# An antibody interface with virulence-associated protein I

The target is virulence-associated protein I from Fructilactobacillus sanfranciscensis. Its binding site combines an extended N-terminal segment with a largely helical surface on which acidic and hydrophobic side chains lie close together.

Target sequence: MNEKYLKVPTVGEIIREEFLKPLNLSGYELAKRMQVSYSRISDILNGKRQITIDTAIRFNIVFGTSIELWTSLQADIDARNAELIVKNEKYRNLKQITVG

Starting antibody Fv: VH: DVQLQESGPSLVKPSQTLSLTCSVTGDTSAVEALSWIRKFPGNRLEYMGYVDDEDNTYYNPSLKSRISITRDTSKNQYYLDLNSVTTEDTATYYCANMRLRYWGQGTLVTVSA VL: DIVLTQSPATLSVTPGNSVSLSCRASQSLSVFLHWYQQKSHESPRLLIKYTTLLQSGIPSRFRGRGRGTRFRLSINSVETEDFGMYFCQQSYSEPPTFGGGTKLEIK

Co-folded model of the target and the binder:
Amino acid sequence: MNEKYLKVPTVGEIIREEFLKPLNLSGYELAKRMQVSYSRISDILNGKRQITIDTAIRFNIVFGTSIELWTSLQADIDARNAELIVKNEKYRNLKQITVG
Amino acid sequence: DVQLQESGPSLVKPSQTLSLTCSVTGDTSAVEALSWIRKFPGNRLEYMGYVDDEDNTYYNPSLKSRISITRDTSKNQYYLDLNSVTTEDTATYYCANMRLRYWGQGTLVTVSA
Amino acid sequence: DIVLTQSPATLSVTPGNSVSLSCRASQSLSVFLHWYQQKSHESPRLLIKYTTLLQSGIPSRFRGRGRGTRFRLSINSVETEDFGMYFCQQSYSEPPTFGGGTKLEIK
């Protein structure tokens, strides 16, 4: 029997559930309030675009959340994805620098 | 605008199966996955597992193969079965959504001979 | 499993004063630490998610802070309705686990 793991929410799910739904905001209205393109917000919601420091600052101002909340969430996503990406063929021939 | 309510027997004998139902009313779309949590005497809380809207399940390894969580979408009901209970399974049982924001009021189940 | 250790076990306070409750994790949780209040004969009430995110309908006198392994819940100017149990909960690693709780009581 394969073990199953608790599903960690995506950044998009967090934004929808903790901000958009309670505030009755659309992604379009969020983009307008943040003064960014709708496609930027849509891509973040759908996991196609990272949370940059610029985005974290805009969320801090618009939502009143700490900048660290967003950068920590993005760092966790990057760490989890790195475990998969490191298996990519393009890294195969890199070698550790030895001390000796 | 979502309500969760646990129902089932309050007394179960050792070695039997504890079976509970969670009924969801109101905005049922607010429950993407349904979790079961129990609170032992002495205020220790234990996350038991979930079932989601694709029937994927997660079970706490501490419950091993004793636990089963299922659902009936036509009734907006979710079910907990815990097999081979002992007195150590005496607890207040809660259902909650996956994000643990919406909780039922809880139901005390006592396991005793 | 990740162990969450809450301290103190009981905290006595006069209404109007401020308090700080501690939750320490056996390993880093990043920001995946949440706080609940549970009063007698009630189900848990979510106060704060992701260390600092105050939930809708929760008074602003509640604040969360911390990261990694050390987290605190602060209540500025405690009110009589604030007395009860407080639990931290982690969602960083399976299984989700809860702290043993802090009882906030009058005096």

All structures and outcomes here are computed rather than measured, and remain plausible but untested predictions. Numbering is sequential along each chain. Antibody residues are marked heavy or light, and unmarked residues belong to the target. Each variant is built on and compared with the template, the best design up to that point.

At the start, heavy Y50 and Y58 and light E94 and P96 gather around the target's N-terminal Y5 and L6. Heavy CDR3 meets the acidic pair E17 and E18, while light CDR1 and CDR2 cover a hydrophobic patch that includes I14, F19, L69 and L73.

## The heavy loops at the N-terminal segment and acidic helix

Heavy M98F with light Q55Y probably impairs binding. In the template, heavy M98 in CDR3 only grazes L6 and K7, and light Q55 in CDR2 only grazes E18. The variant cannot be placed reliably on the target. There may be too little room for a new ring, but neither mutation can be singled out.

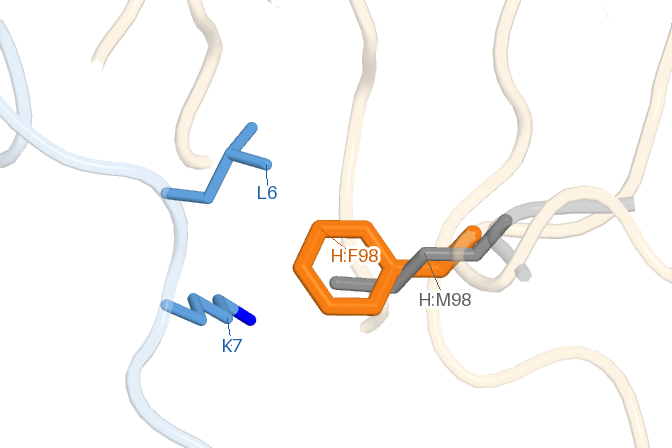
Heavy M98F beside L6 and K7, with the old side chain in gray, the new one in orange and target residues in blue. The close-ups each come from a single predicted structure, whose polar contacts are dashed; the text follows the consensus of the predictions, so the two can differ.

The modeled complex suggests that heavy R101S tightens binding. The CDR3 arginine forms a salt bridge with E18, whereas serine makes no lasting contact. Meanwhile heavy E32, A33 and D52 settle against the target's Y5, so better seating there may outweigh the lost bridge. This variant becomes the template.

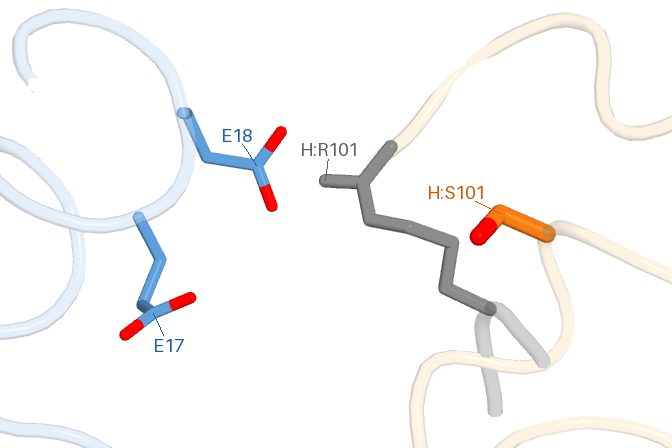
Heavy R101S beside the target's E17 and E18.

With heavy E32F applied, binding is presumably reduced. The CDR1 glutamate lies near the like-charged E17, but it also rests against Y5 and forms a salt bridge with K21. Phenylalanine merely brushes E17 and K21, which suggests that relieving the repulsion does not repay the lost interactions.

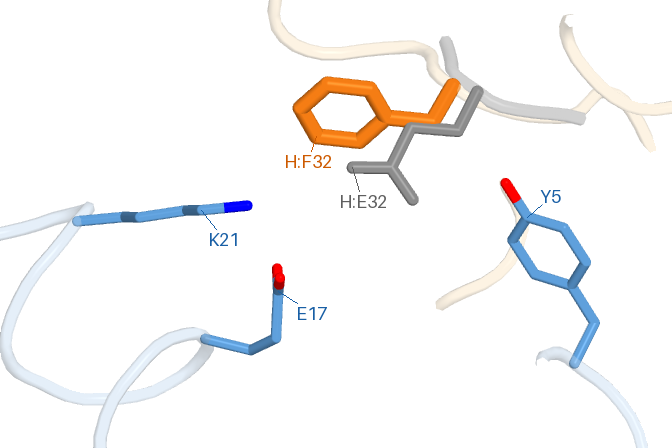
Heavy E32F with the target's Y5, E17 and K21.

The heavy T57K variant is predicted to bind about as well as the template. Neither side chain at this CDR2 position engages the target steadily. Light K49 gains contact with E18 to no evident benefit, and the mutation is not retained.

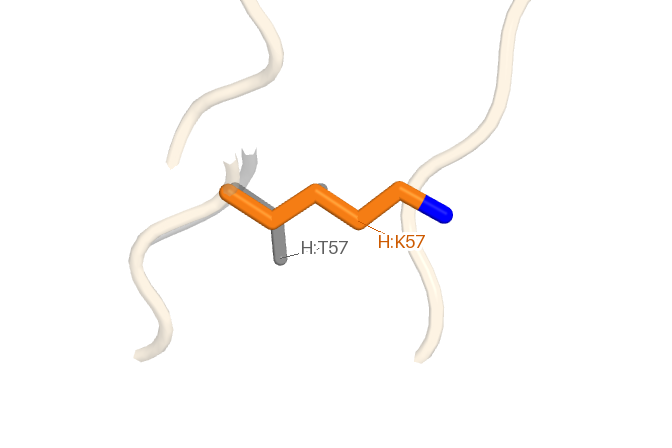
Heavy T57K, with no target residue near enough to be drawn.

Heavy E32Y with heavy D52F probably impairs binding severely. Both original carboxylates lie against Y5, and heavy E32 also pairs with K21. Bulky, neutral rings cannot supply that salt bridge and may crowd Y5, although the model finds no dependable arrangement in which to check this.

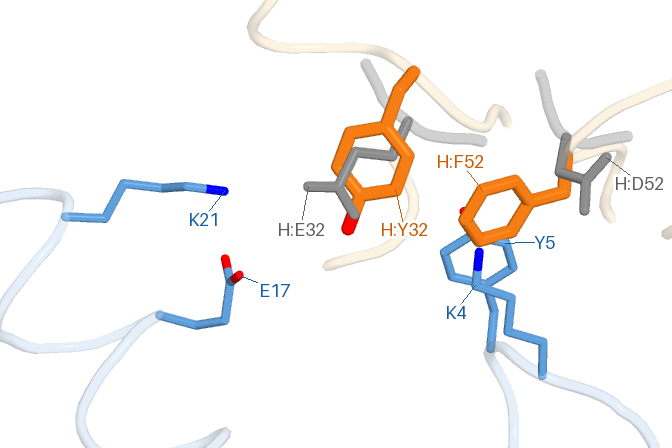
Heavy E32Y and D52F, superposed on the template's pose, with the target's K4, Y5, E17 and K21.

## Aromatic contacts across both chains

In the model, light S30I with light F32N loosens binding greatly. Within CDR1, light S30 hydrogen-bonds to D76, and light F32 nestles against V8, P9 and L73. The mutations remove both a hydroxyl suited to an acid and a ring suited to a nonpolar surface. Either loss could matter, and the variant's placement is uncertain.

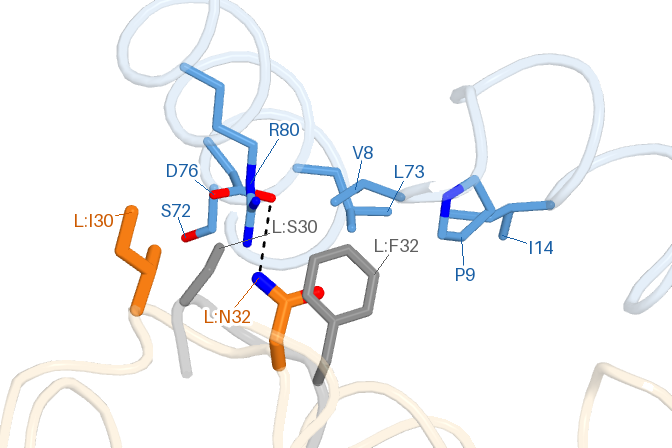
Light S30I and F32N amid target residues including V8, P9, L73 and D76.

With heavy Y50R and heavy R99Q applied, binding is presumably much reduced. Heavy Y50 in CDR2 supports Y5 and L6, while heavy R99 in CDR3 forms a salt bridge with E18 in this template. No reliable complex emerges, plausibly because one mutation brings charge into a packing site and the other removes it from an ion pair.

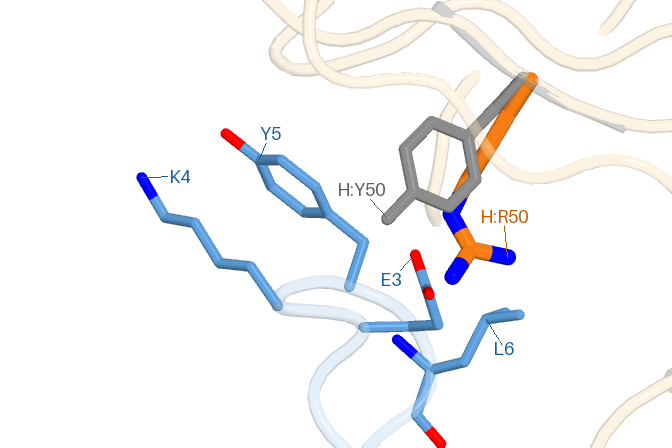
Heavy Y50R, superposed on the template's pose, with the target's E3, K4, Y5 and L6.

The variant combining heavy Y50W and light Y92M is expected to bind less well. Tryptophan contacts K4 and Y5 instead of Y5 and L6, and heavy E32 loses its contact with Y5. In light CDR3, methionine skims V8 and R80 just as tyrosine does. The visible changes therefore lie on the heavy side, though this pair cannot establish the cause.

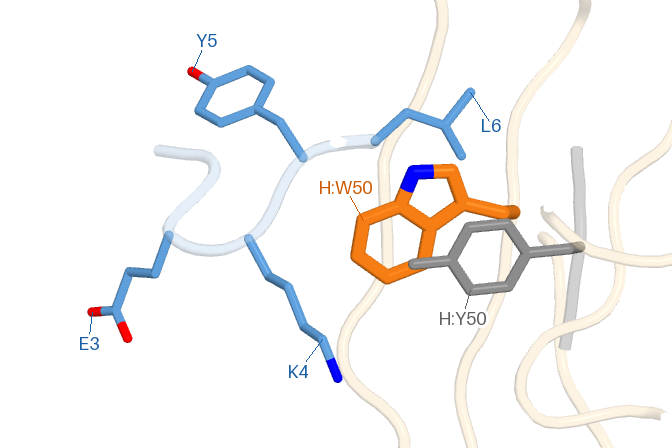
Heavy Y50W beside the target's E3, K4, Y5 and L6.

Light Q55D with light Y92F probably causes a large impairment. The original residues make only glancing contacts, light Q55 with E18 and light Y92 with V8 and R80. Aspartate might repel E18, and phenylalanine lacks a hydrogen-bonding hydroxyl, but without a trustworthy pose both explanations are conjecture.

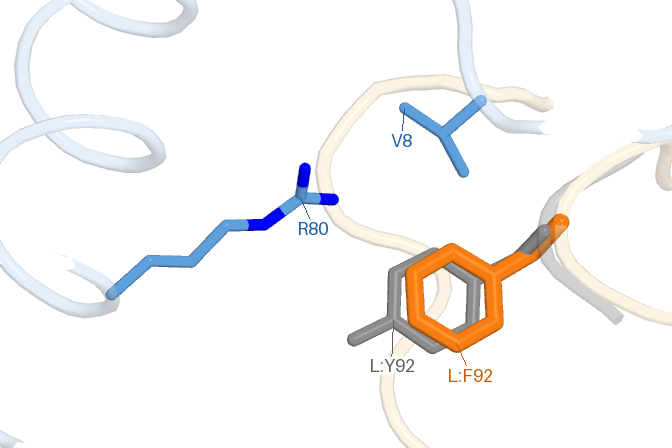
Light Y92F, superposed on the template's pose, with the target's V8 and R80.

The modeled complex suggests that heavy Y50W alone loosens binding. Tyrosine's contacts with Y5 and L6 disappear, and tryptophan finds no steady replacement. Heavy E32 and A33 also part from the target's Y5, and heavy Y58 from L6. The larger ring appears to unsettle the fit around this segment, so the template keeps tyrosine.

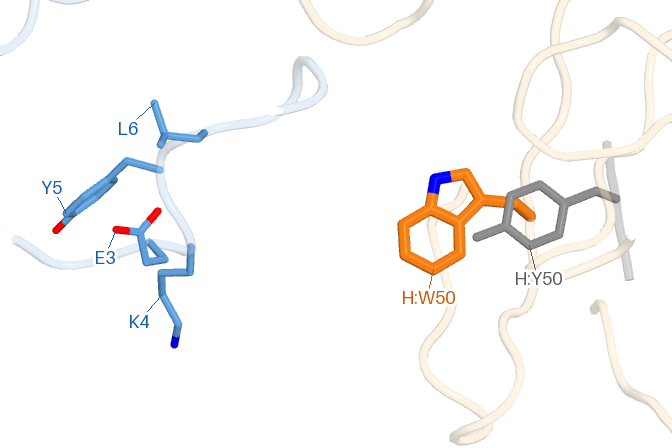
Heavy Y50W as a single mutation, with the target's E3, K4, Y5 and L6.

## Light CDR2 and its neighbors on the helical face

With heavy Y59W and light T52E applied, binding is presumably enhanced. Heavy position 59 in CDR2 has no steady target contact before or after. Light T52 already hydrogen-bonds to S66, but glutamate also reaches its backbone and lies against S66 and L69.

Elsewhere, light Q55 gains a hydrogen bond to E18, light Y92 gains one to D76, and light V31 meets L69, while heavy E32, A33 and Y50 lose packing against the target's Y5. The glutamate is the likelier contributor, although the mutations are not separated here. Both enter the template.

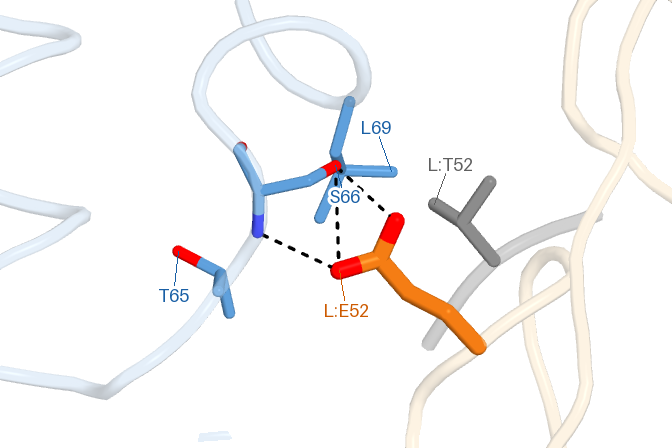
Light T52E beside the target's T65, S66 and L69.

The heavy S101Y variant should bind about as well as this template, according to the model. Tyrosine just reaches E18, where serine has no stable contact. Heavy R99 trades its salt bridge with E18 for one with E13 and touches P9, while heavy Y50 gains packing against L6. These changes seem to balance, and serine stays.

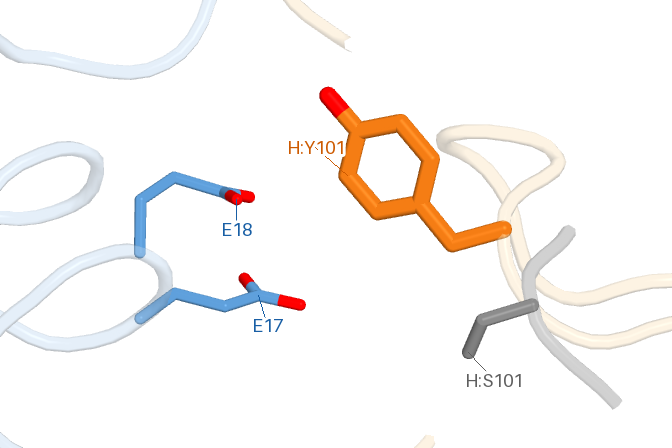
Heavy S101Y beside the target's E17 and E18.

Light K49N probably makes no difference to binding. The framework lysine rests against E18, and asparagine keeps that contact while adding a hydrogen bond. Light Y92, however, loses its bond to D76, which may cancel the gain. The template is unchanged.

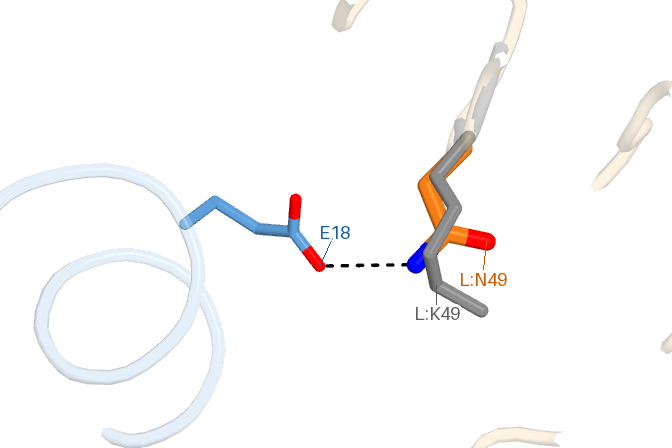
Light K49N beside the target's E18.

The model indicates that light L53Y loosens binding substantially. The CDR2 leucine fits among E18, F19 and L69, whereas tyrosine keeps only F19 and reaches toward T65. Light Q55 also loses its hydrogen bond to E18. New contacts elsewhere, including a salt bridge from light K49 to E18, apparently cannot make up for the compact aliphatic fit.

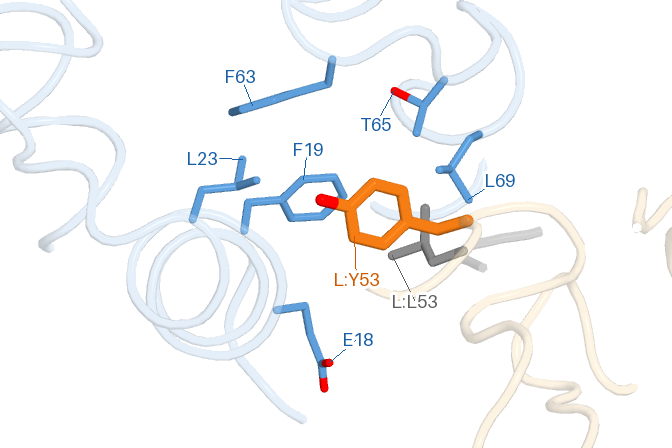
Light L53Y amid target residues including E18, F19, T65 and L69.

## Polar contacts around the hydrophobic patch

With light Y92H applied, binding is presumably strengthened. Tyrosine hydrogen-bonds to D76 and leans on R80. Histidine preserves the D76 bond and hydrogen-bonds to R80 through both its side chain and its backbone. Its ring can donate and accept hydrogen bonds, which may suit this neighboring acid and base. Light R67 also gains contact with E68, while light V31 leaves L73. The mutation joins the template.

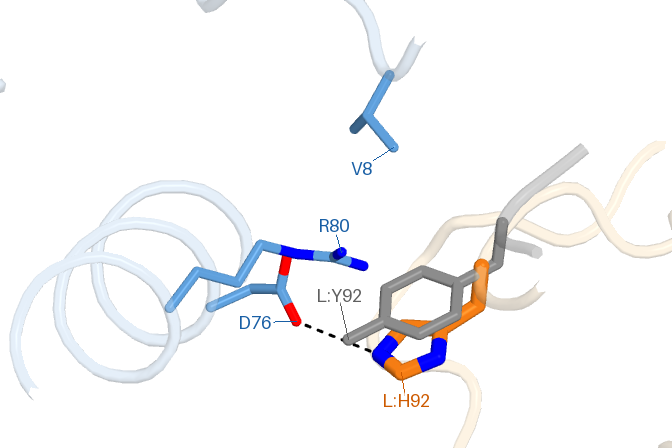
Light Y92H with the target's V8, D76 and R80.

The light E52D variant is predicted to bind far worse. Aspartate keeps a hydrogen bond to S66 but loses the bond to its backbone and the packing against S66 and L69. Light S30, L53 and R67 also lose contacts with the target's S72, L69 and E68, respectively. Since the charge is unchanged, glutamate's extra reach seems decisive, and it is retained.

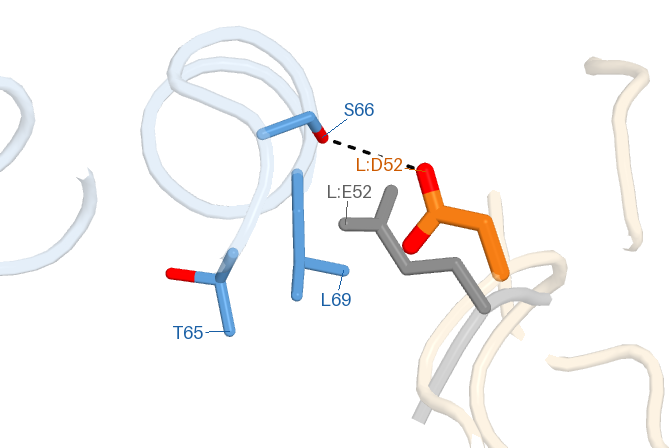
Light E52D beside the target's T65, S66 and L69.

## The interface as a whole

The best design carries heavy Y59W and R101S with light T52E and Y92H. It is predicted to bind far better than the starting antibody, with moderate confidence in the modeled interface.

Final sequence: VH: DVQLQESGPSLVKPSQTLSLTCSVTGDTSAVEALSWIRKFPGNRLEYMGYVDDEDNTYWNPSLKSRISITRDTSKNQYYLDLNSVTTEDTATYYCANMRLSYWGQGTLVTVSA VL: DIVLTQSPATLSVTPGNSVSLSCRASQSLSVFLHWYQQKSHESPRLLIKYTELLQSGIPSRFRGRGRGTRFRLSINSVETEDFGMYFCQQSHSEPPTFGGGTKLEIK

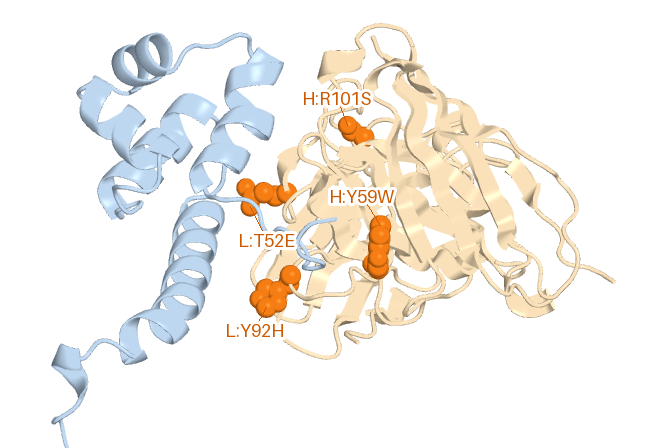
The final complex, with the target in pale blue, the antibody in pale orange and side chains that differ from the start as orange spheres.

The predictions favor a hydrophobic center bordered by well-placed hydrogen bonds. Light F32, Y50 and L53 cover the nonpolar patch on the target's helices. Around them, a glutamate at light 52 reaches S66, a histidine at light 92 engages D76 and R80, and the neutral, polar light S30 and Q55 bond to the target's S72 and E18. Heavy Y50 holds the N-terminal segment and heavy R99 supplies a positive partner for E18, while heavy 101 does better with serine than with arginine.

The same predictions argue against shortening light E52, enlarging light L53 or heavy Y50, and placing an aromatic ring at heavy 32. Replacing light F32, light Q55 or heavy R99 also looks risky, although that evidence comes only from paired mutations.